An arginine on the target, a DUF669 domain-containing protein, hydrogen-bonded to the backbone of a 68-residue minibinder where the binder's first helix turned into a loop. All structures and outcomes described here were computed from predicted interfaces, and none was measured.

Target sequence: MSLLRNQKIRLNEMSNVMFVYNEELALSAGQSGFITESGAYIITISEAKFTTGKGGACFIEFSGESNDGRKVNYLSVCYKKNDGMDNQYGINMINAIIGCAGVKQLSYITKDDNTFIAPELTGKTVGLVLQKTLRTKKSDGNDTFGFDIRIPFIAKTSQTLQELKEGKVAETINNIVSNLKDRDERKKSHNNSNDNCYDSNMQPNQFDDNFSPF

Starting binder: QAADLSDEEYLEIMLKQYKALLLAAQNPDFVPPYRRFRAMDPNNPGGDPDDVEEEDPDDSEYLALLQQ

Predicted starting complex, target first:
Amino acid sequence: MSLLRNQKIRLNEMSNVMFVYNEELALSAGQSGFITESGAYIITISEAKFTTGKGGACFIEFSGESNDGRKVNYLSVCYKKNDGMDNQYGINMINAIIGCAGVKQLSYITKDDNTFIAPELTGKTVGLVLQKTLRTKKSDGNDTFGFDIRIPFIAKTSQTLQELKEGKVAETINNIVSNLKDRDERKKSHNNSNDNCYDSNMQPNQFDDNFSPF
Amino acid sequence: QAADLSDEEYLEIMLKQYKALLLAAQNPDFVPPYRRFRAMDPNNPGGDPDDVEEEDPDDSEYLALLQQ
């Protein structure tokens, strides 16, 4: 596409991106074979498989590897809800991922007995913004984490699809990442005071907010 | 079914859908409408089935973004 050739000119504008050295992150990056922090990554997809959840919801689940060799698993996108109706968010997310990966369709094949995979995505490279979620394991009460896909982007240029279409410099992904925070969904370890209601921070009668940070 | 879509038509459809995803991604309070949590555990890559948590999806907030 002629837009890709124009990227050489716009790449000079990306040179204004400031890097802040973080000694703690640099030291920890050599200690794990897995992605451990929220951020934007260039991911080569190792496998995309179709799975079913406990309630009957349907997912595509990605595993892959970032350019620096760190792995990530269990990137799930739900495309069909428990009641069999479409999950429009998930369908649109899958379409965005394959669009950014340069794939026009997905099919499925049987890998082993009942394992279904989407072969078109194996070996494809896509940019992914990943958000870390902190949880407490039910089996042992220990801290754990996983990732959610926030948005895909073009691997070679870091552009969103809008920026690619409009011929704009890549900047939106950096802005998203700069405001990106981990989600902390861990249970508090002191459940004695789950006496419910030491509502020093919560009013007992504000259930109409129904808003729950967890 | 969409065998006759041109590359440009396909991109236009994806761009509309992508705009709503981008609005959701830019909102730090947006939670994906479906959550299945499976822990990243290098010692148990298949995960523990008892530790999988799921919530019933509600895509209404996303649908509102899509209609903007």
């Amino acid at each position: 596409m002629s837009l890709l050739r124009n990227q050489k000119i716009r790449l000079n504008e990306m040179s204004n991106v400031m890097f802040v050295y973080n000694e703690e992150l640099a030291l920890s990056a050599g200690q794990s074979g897995f992605i451990t922090e929220s951020g934007a990554y260039i991911i080569t997809i190792s496998e995309a498989k179709f799975t079913t959840g406990k309630g009957g919801a349907c997912f595509i689940e990605f595993s892959g590897e970032s350019n620096d060799g760190r792995k990530v698993n269990y990137l799930s996108v739900c495309y069909k809800k428990n009641d069999g109706m479409d999950n429009q968010y998930g369908i649109n997310m899958i379409n965005a991922i394959i669009g950014c990966a340069g794939v026009k369709q997905l099919s499925y094949i049987t890998k082993d007995d009942n394992t279904f995979i989407a072969p078109e995505l194996t070996g494809k490279t896509v940019g992914l913004v990943l958000q870390k979620t902190l949880r407490t394991k039910k089996s042992d009460g220990n801290d754990t984490f996983g990732f959610d896909i926030r948005i895909p982007f073009i691997a070679k240029t870091s552009q969103t699809l809008q920026e690619l279409k409009e011929g704009k410099v890549a900047e939106t992904i950096n802005n998203i990442v700069s405001n990106l925070k981990d989600r902390d969904e861990r249970k508090k370890s002191h459940n004695n005071s789950n006496d419910n209601c030491y509502d020093s921070n919560m009013q007992p009668n504000q259930f109409d907010d129904n808003f729950s940070p967890f | 079914q969409a065998a006759d879509l041109s590359d440009e038509e396909y991109l236009e459809i994806m761009l509309k859908q992508y705009k709503a995803l981008l609005l959701a991604a830019q909102n730090p309070d947006f939670v994906p409408p479906y959550r299945r949590f499976r822990a990243m555990d290098p010692n148990n890559p298949g995960g523990d089935p008892d530790d999988v948590e799921e919530e019933d999806p509600d895509d209404s907030e996303y649908l509102a973004l899509l209609q903007q």

Beside this arginine, Arg150, the binder's first helix lay against target Tyr89, Ile151 and Leu161. Two binder strands and their loops reached target Arg135, Phe145 and Asp148.

With threonine in place of binder Leu15, arginine in place of Tyr34 and phenylalanine in place of Tyr62, predicted association seemed to hold. Loop residue Arg34 traded target Cys78 for salt bridges to Asp148 and Glu185, but approached the like-charged Arg135. In the helices, Thr15 lost target Leu161 and Phe62 lost the hydrogen bond to target Asn92. Gains and losses may have cancelled, and the start remained the running best.

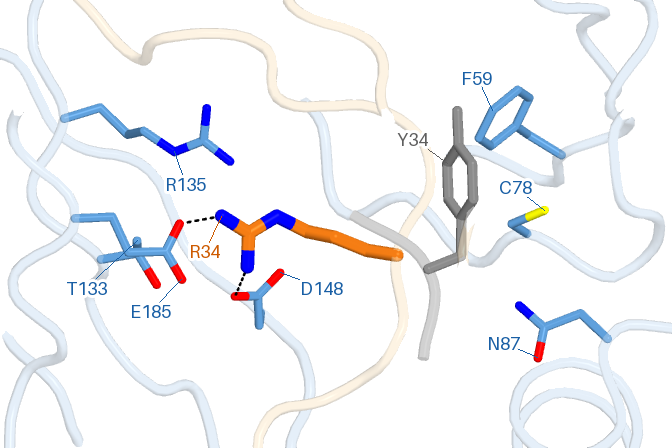
Arginine (orange) in place of binder Tyr34 (gray), with target Cys78, Arg135, Asp148 and Glu185 (blue). These views use one predicted model apiece and draw its polar contacts as dashes; the text follows the consensus of the predictions, so the two can differ.

Phenylalanine in place of Leu15, valine in place of Tyr18 and tyrosine in place of Pro33 amounted to a predicted downgrade in binding. From the first helix, Tyr18 had contacted target Ala96, Ile151, Pro152, Thr160 and Leu161 and hydrogen-bonded to the Pro152 backbone. Valine reached only Leu161, and Phe15 kept only target Lys165. These losses probably outweighed the new contacts of Tyr33 around target Cys78.

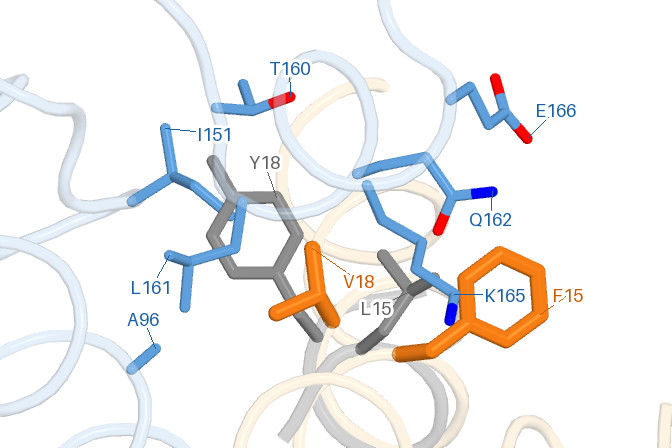
Valine and phenylalanine in place of Tyr18 and Leu15, with target Ala96, Ile151, Leu161 and Lys165.

For tyrosine in place of Phe37 and glutamine in place of Met40, computed binding was essentially unchanged, and neither was kept. On the first strand, Tyr37 lost target Phe145 and Gly146. Loop residue Gln40 exchanged target Phe34 and Val72 for a hydrogen bond to the Asn73 backbone, which may have compensated.

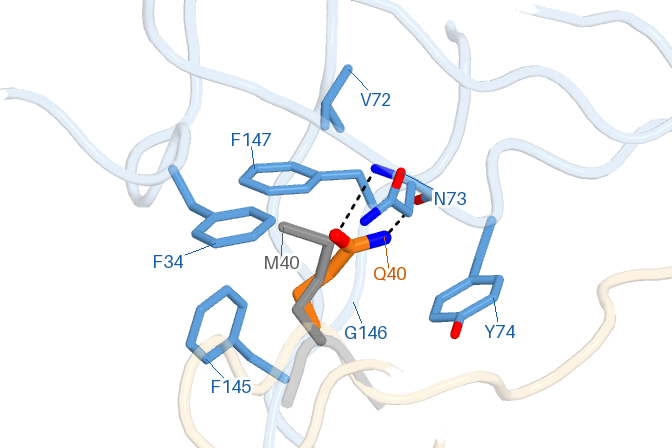
Glutamine in place of Met40, with target Phe34, Asn73, Phe145 and Phe147.

The modelled outcome of alanine in place of Met40 and threonine in place of Asp41 was improved engagement, and this candidate became the running best. Ala40 shed most of methionine's packing but kept the backbone hydrogen bond to target Phe145 and added one to Thr144. Thr41 gave up a salt bridge to target Lys137. Backbone pairing may matter more than bulk in this loop, although neither change was isolated.

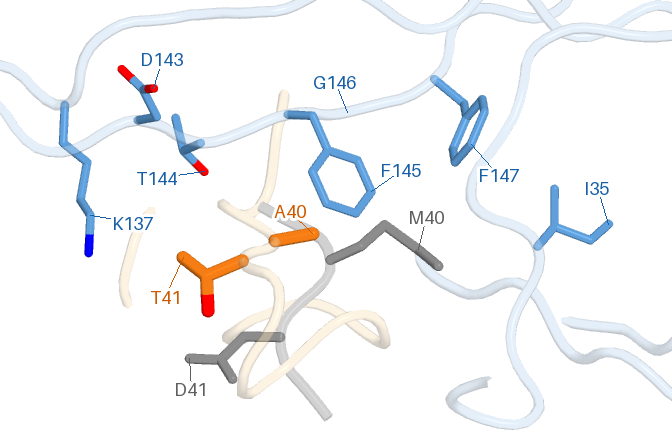
Alanine and threonine in place of Met40 and Asp41, with target Lys137, Thr144 and Phe145.

The expected effect on affinity of glutamate in place of Asp7, tyrosine in place of Phe37 and leucine in place of Ala39 was beneficial, and all three were carried forward. In the first helix, the longer Glu7 restored a salt bridge to target Lys104 that Asp7 had made at the start. Tyr37 hydrogen-bonded to target Asp148, while Leu39 retained target Lys137 and Thr144. Tyr37 had also appeared in a neutral candidate, so any benefit from its hydroxyl may depend on context.

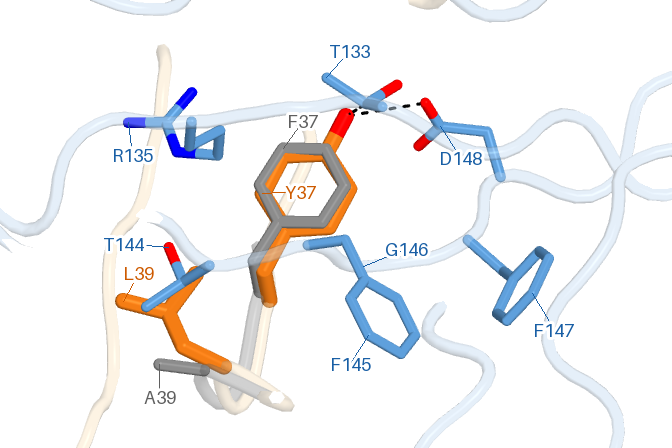
Tyrosine and leucine in place of Phe37 and Ala39, with target Arg135, Thr144 and Asp148.

Versus the running best, the candidate with leucine in place of Tyr10, arginine in place of Tyr34 and aspartate in place of Thr41 was predicted to be the weaker binder. Arg34 left target Cys78 and Lys81 for Asp148, while binder Arg35 lost target Asp148 and Glu185, suggesting competition for one acidic patch. Helix position 10 was peripheral before and after, and Asp41 rested against target Phe145.

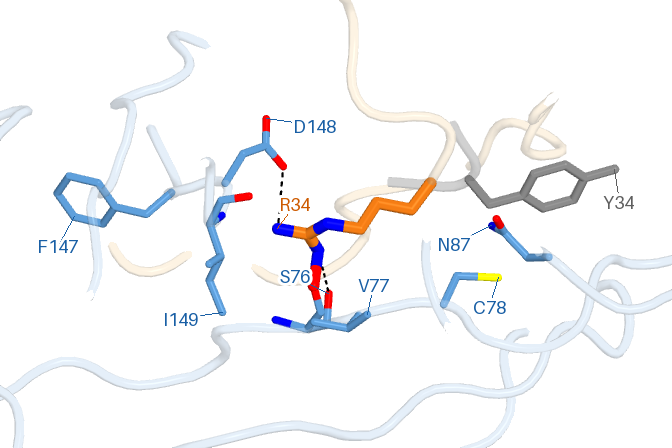
Arginine in place of Tyr34, with target Cys78, Asn87 and Asp148.

With phenylalanine in place of both Tyr18 and Thr41, and tyrosine in place of Pro33, predicted association seemed to deteriorate sharply. Lacking the hydroxyl, Phe18 lost the hydrogen bond to target Pro152 and kept only Ala96 and Leu161. Tyr33 left target Tyr89, while Phe41 met target Phe34 and Phe145. The binder also shifted on the target, and no single change could be blamed.

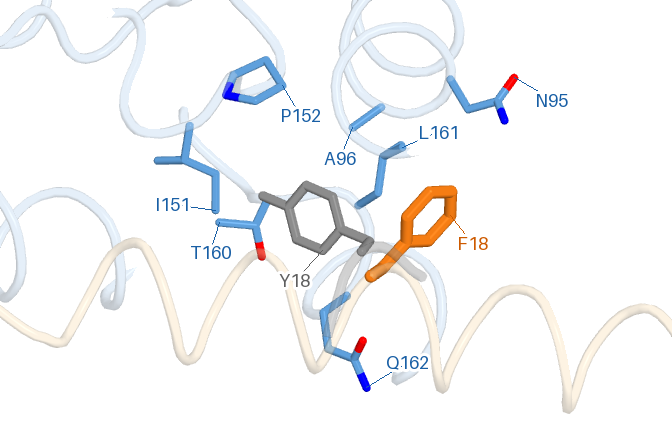
Phenylalanine in place of Tyr18, with target Ala96, Pro152 and Leu161.

Phenylalanine in place of Leu39, isoleucine in place of Pro45 and valine in place of Glu53 represented a modelled downgrade in binding. On the second strand, Val53 could not keep the salt bridge to target Arg135, and binder Glu55 lost its own to target Lys138. Phe39 moved off target Lys137 toward Phe145, and Ile45 stayed on target Phe34. Lost charge pairing was a plausible cause.

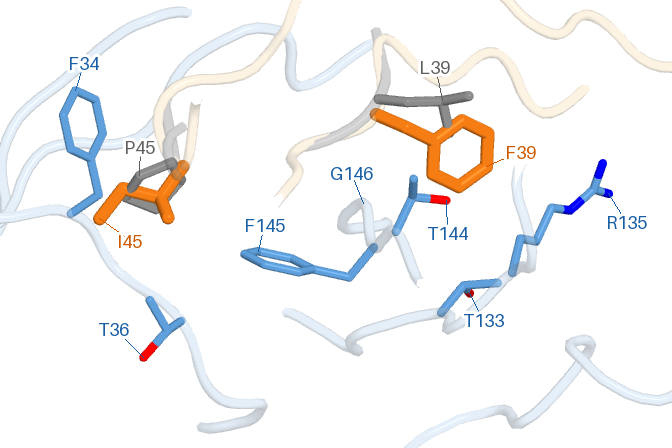
Phenylalanine and isoleucine in place of Leu39 and Pro45, with target Phe34, Arg135 and Phe145.

For tryptophan in place of Ala25 and aspartate in place of Gly46, computed binding decreased. Trp25 gained hydrogen bonds to target Tyr89 and the Arg150 backbone but lost Ile151, and binder Ala24 lost its bond to Arg150. Binder Leu22 and Gln26 also lost contacts, suggesting that the large ring unsettled the helix end. Loop residue Asp46 still bonded to target Asn73 and added Phe34.

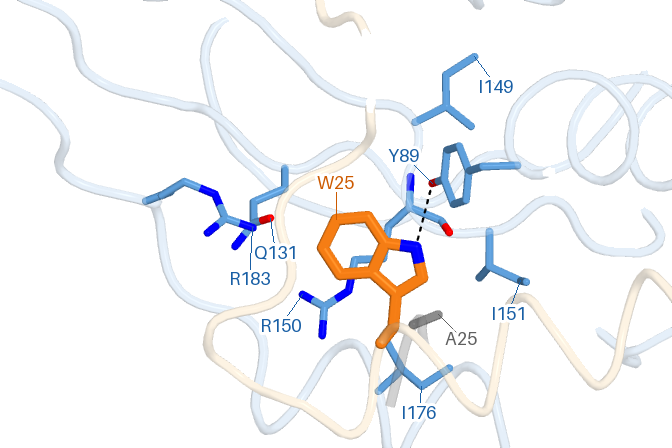
Tryptophan in place of Ala25, with target Tyr89, Arg150 and Ile151.

The predicted outcome of tryptophan in place of Tyr37, tyrosine in place of Asn43 and aspartate in place of Glu54 was a loss of engagement. Trp37 preserved most packing but not the hydrogen bond to target Asp148. Asp54, perhaps too short, no longer bonded to the backbone of target Lys54. Loop position 43 made no lasting contact in either form.

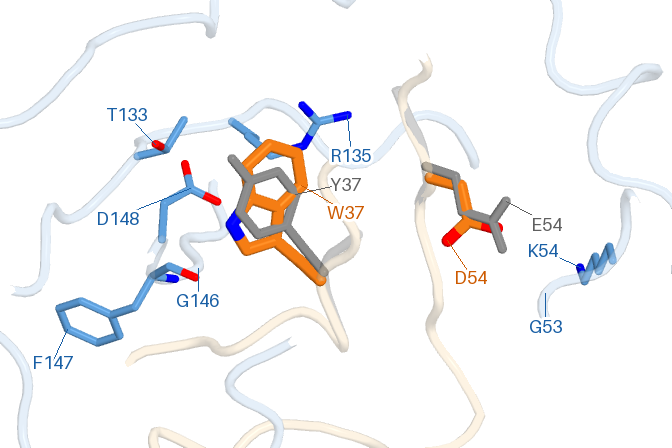
Tryptophan and aspartate in place of Tyr37 and Glu54, with target Lys54, Arg135 and Asp148.

The expected effect on affinity of tyrosine in place of both Asn43 and Pro45, with serine in place of Glu54, was detrimental. Tyr45 lost proline's contact with target Phe34, Ser54 lost target Gly53 and Lys54, and Tyr43 again found no stable partner. Binder Gly46 also released target Asn73, so both loop and strand may have loosened.

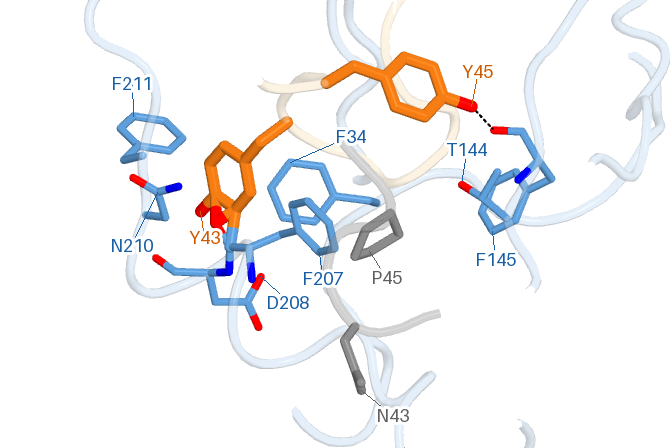
Tyrosines in place of Pro45 and Asn43, the earlier binder overlaid on the new pose, with target Phe34, Thr144 and Phe145.

Against the running best, the candidate with isoleucine in place of Leu22 and leucine in place of Gln26 was modelled as probably the weaker binder. Leu22 had nestled among target Ile151, Thr160 and Thr172, which isoleucine only grazed. Leu26 kept target Ile176 and added Asn175. Isoleucine branches closer to the backbone and may have fitted this helical position less well.

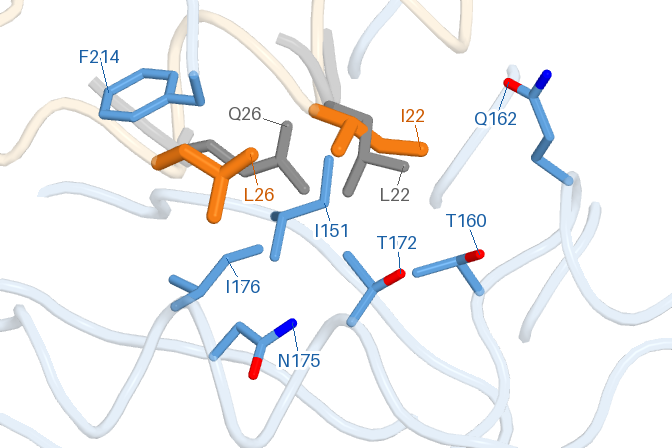
Isoleucine and leucine in place of Leu22 and Gln26, with target Ile151, Thr160, Thr172 and Ile176.

With phenylalanine in place of Ala2, alanine in place of Pro49 and glycine in place of Pro57, predicted association seemed to improve, and this candidate became the running best. Of these loop positions, 2 and 57 made no persistent target contact before or after, and 49 largely withdrew from target Tyr74. Binder Asp59 gained a hydrogen bond to the backbone of target Gln88, but the contacts did not clearly explain the result.

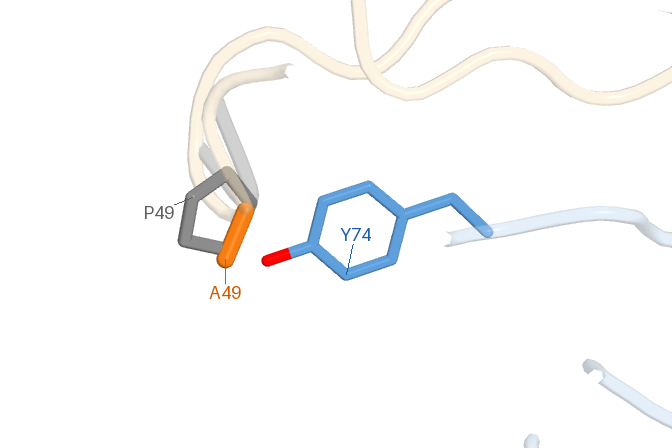
Alanine in place of Pro49, with target Tyr74.

Valine in place of Tyr18, tyrosine in place of Arg36 and isoleucine in place of Glu54 counted as a predicted downgrade in binding. Val18 retained only target Leu161 and Gln162, and Ile54 lost the hydrogen bond to target Lys54. On the first strand, Tyr36 stayed against target Phe59 and swapped a bond to Thr51 for one from its backbone to Ser76. Every candidate lacking Tyr18 fared worse, implicating that residue, although it was never changed alone.

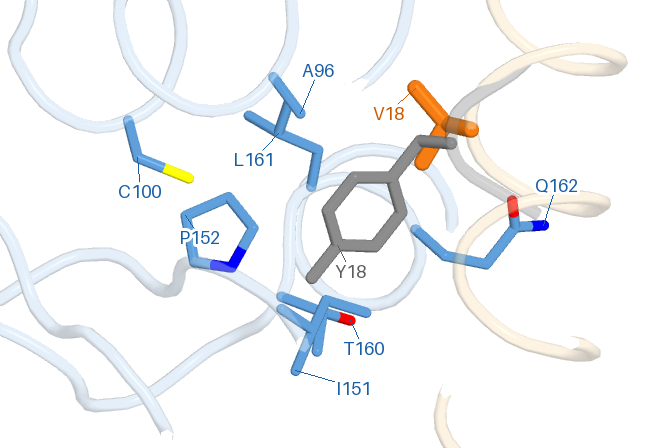
Valine in place of Tyr18, with target Ala96, Pro152, Leu161 and Gln162.

For glutamine in place of Ala25 and tyrosine in place of Gly46, computed binding fell. Gln25 still touched target Arg150 but lost its backbone hydrogen bond there and its contact with Ile151. Tyr46 traded the bond to target Asn73 for packing against Phe34. As with tryptophan at position 25, binder Leu22 lost contacts, again suggesting little room at the helix end.

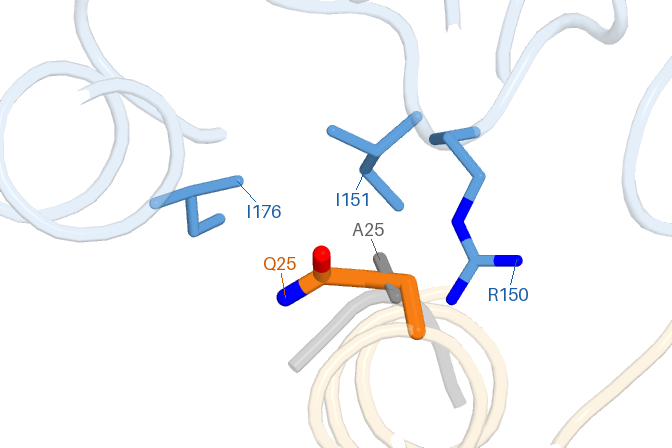
Glutamine in place of Ala25, with target Arg150, Ile151 and Ile176.

The best design overall carried the new residues Phe2, Glu7, Tyr37, Leu39, Ala40, Thr41, Ala49 and Gly57. It was predicted to be far better than the start, with a confidently modelled interface.

Final binder: QFADLSEEEYLEIMLKQYKALLLAAQNPDFVPPYRRYRLATPNNPGGDADDVEEEDGDDSEYLALLQQ

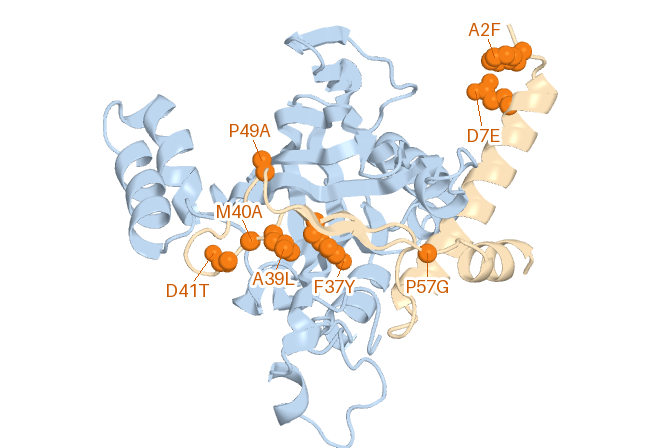
The final complex, with the target pale blue, the binder pale orange and side chains differing from the start as orange spheres.

Because changes came in groups, preferences at single positions remained inferences. In the binder's first helix, the predictions favored tyrosine at 18, with its ring packed and its hydroxyl available to the backbone of target Pro152, leucine at 22, and a small alanine at 25 beside target Arg150. Further along, they favored Pro33 against target Tyr89, Tyr37 bonded to target Asp148, and backbone pairing from position 40 to target Phe145, for which alanine sufficed. On the second strand, they favored Glu53 and Glu55 facing target Arg135 and Lys138, and Glu54 reaching the backbone of target Lys54. They disfavored candidates that replaced Tyr18, put isoleucine at 22, enlarged Ala25 and Gly46, or gave up glutamate at 53 or 54.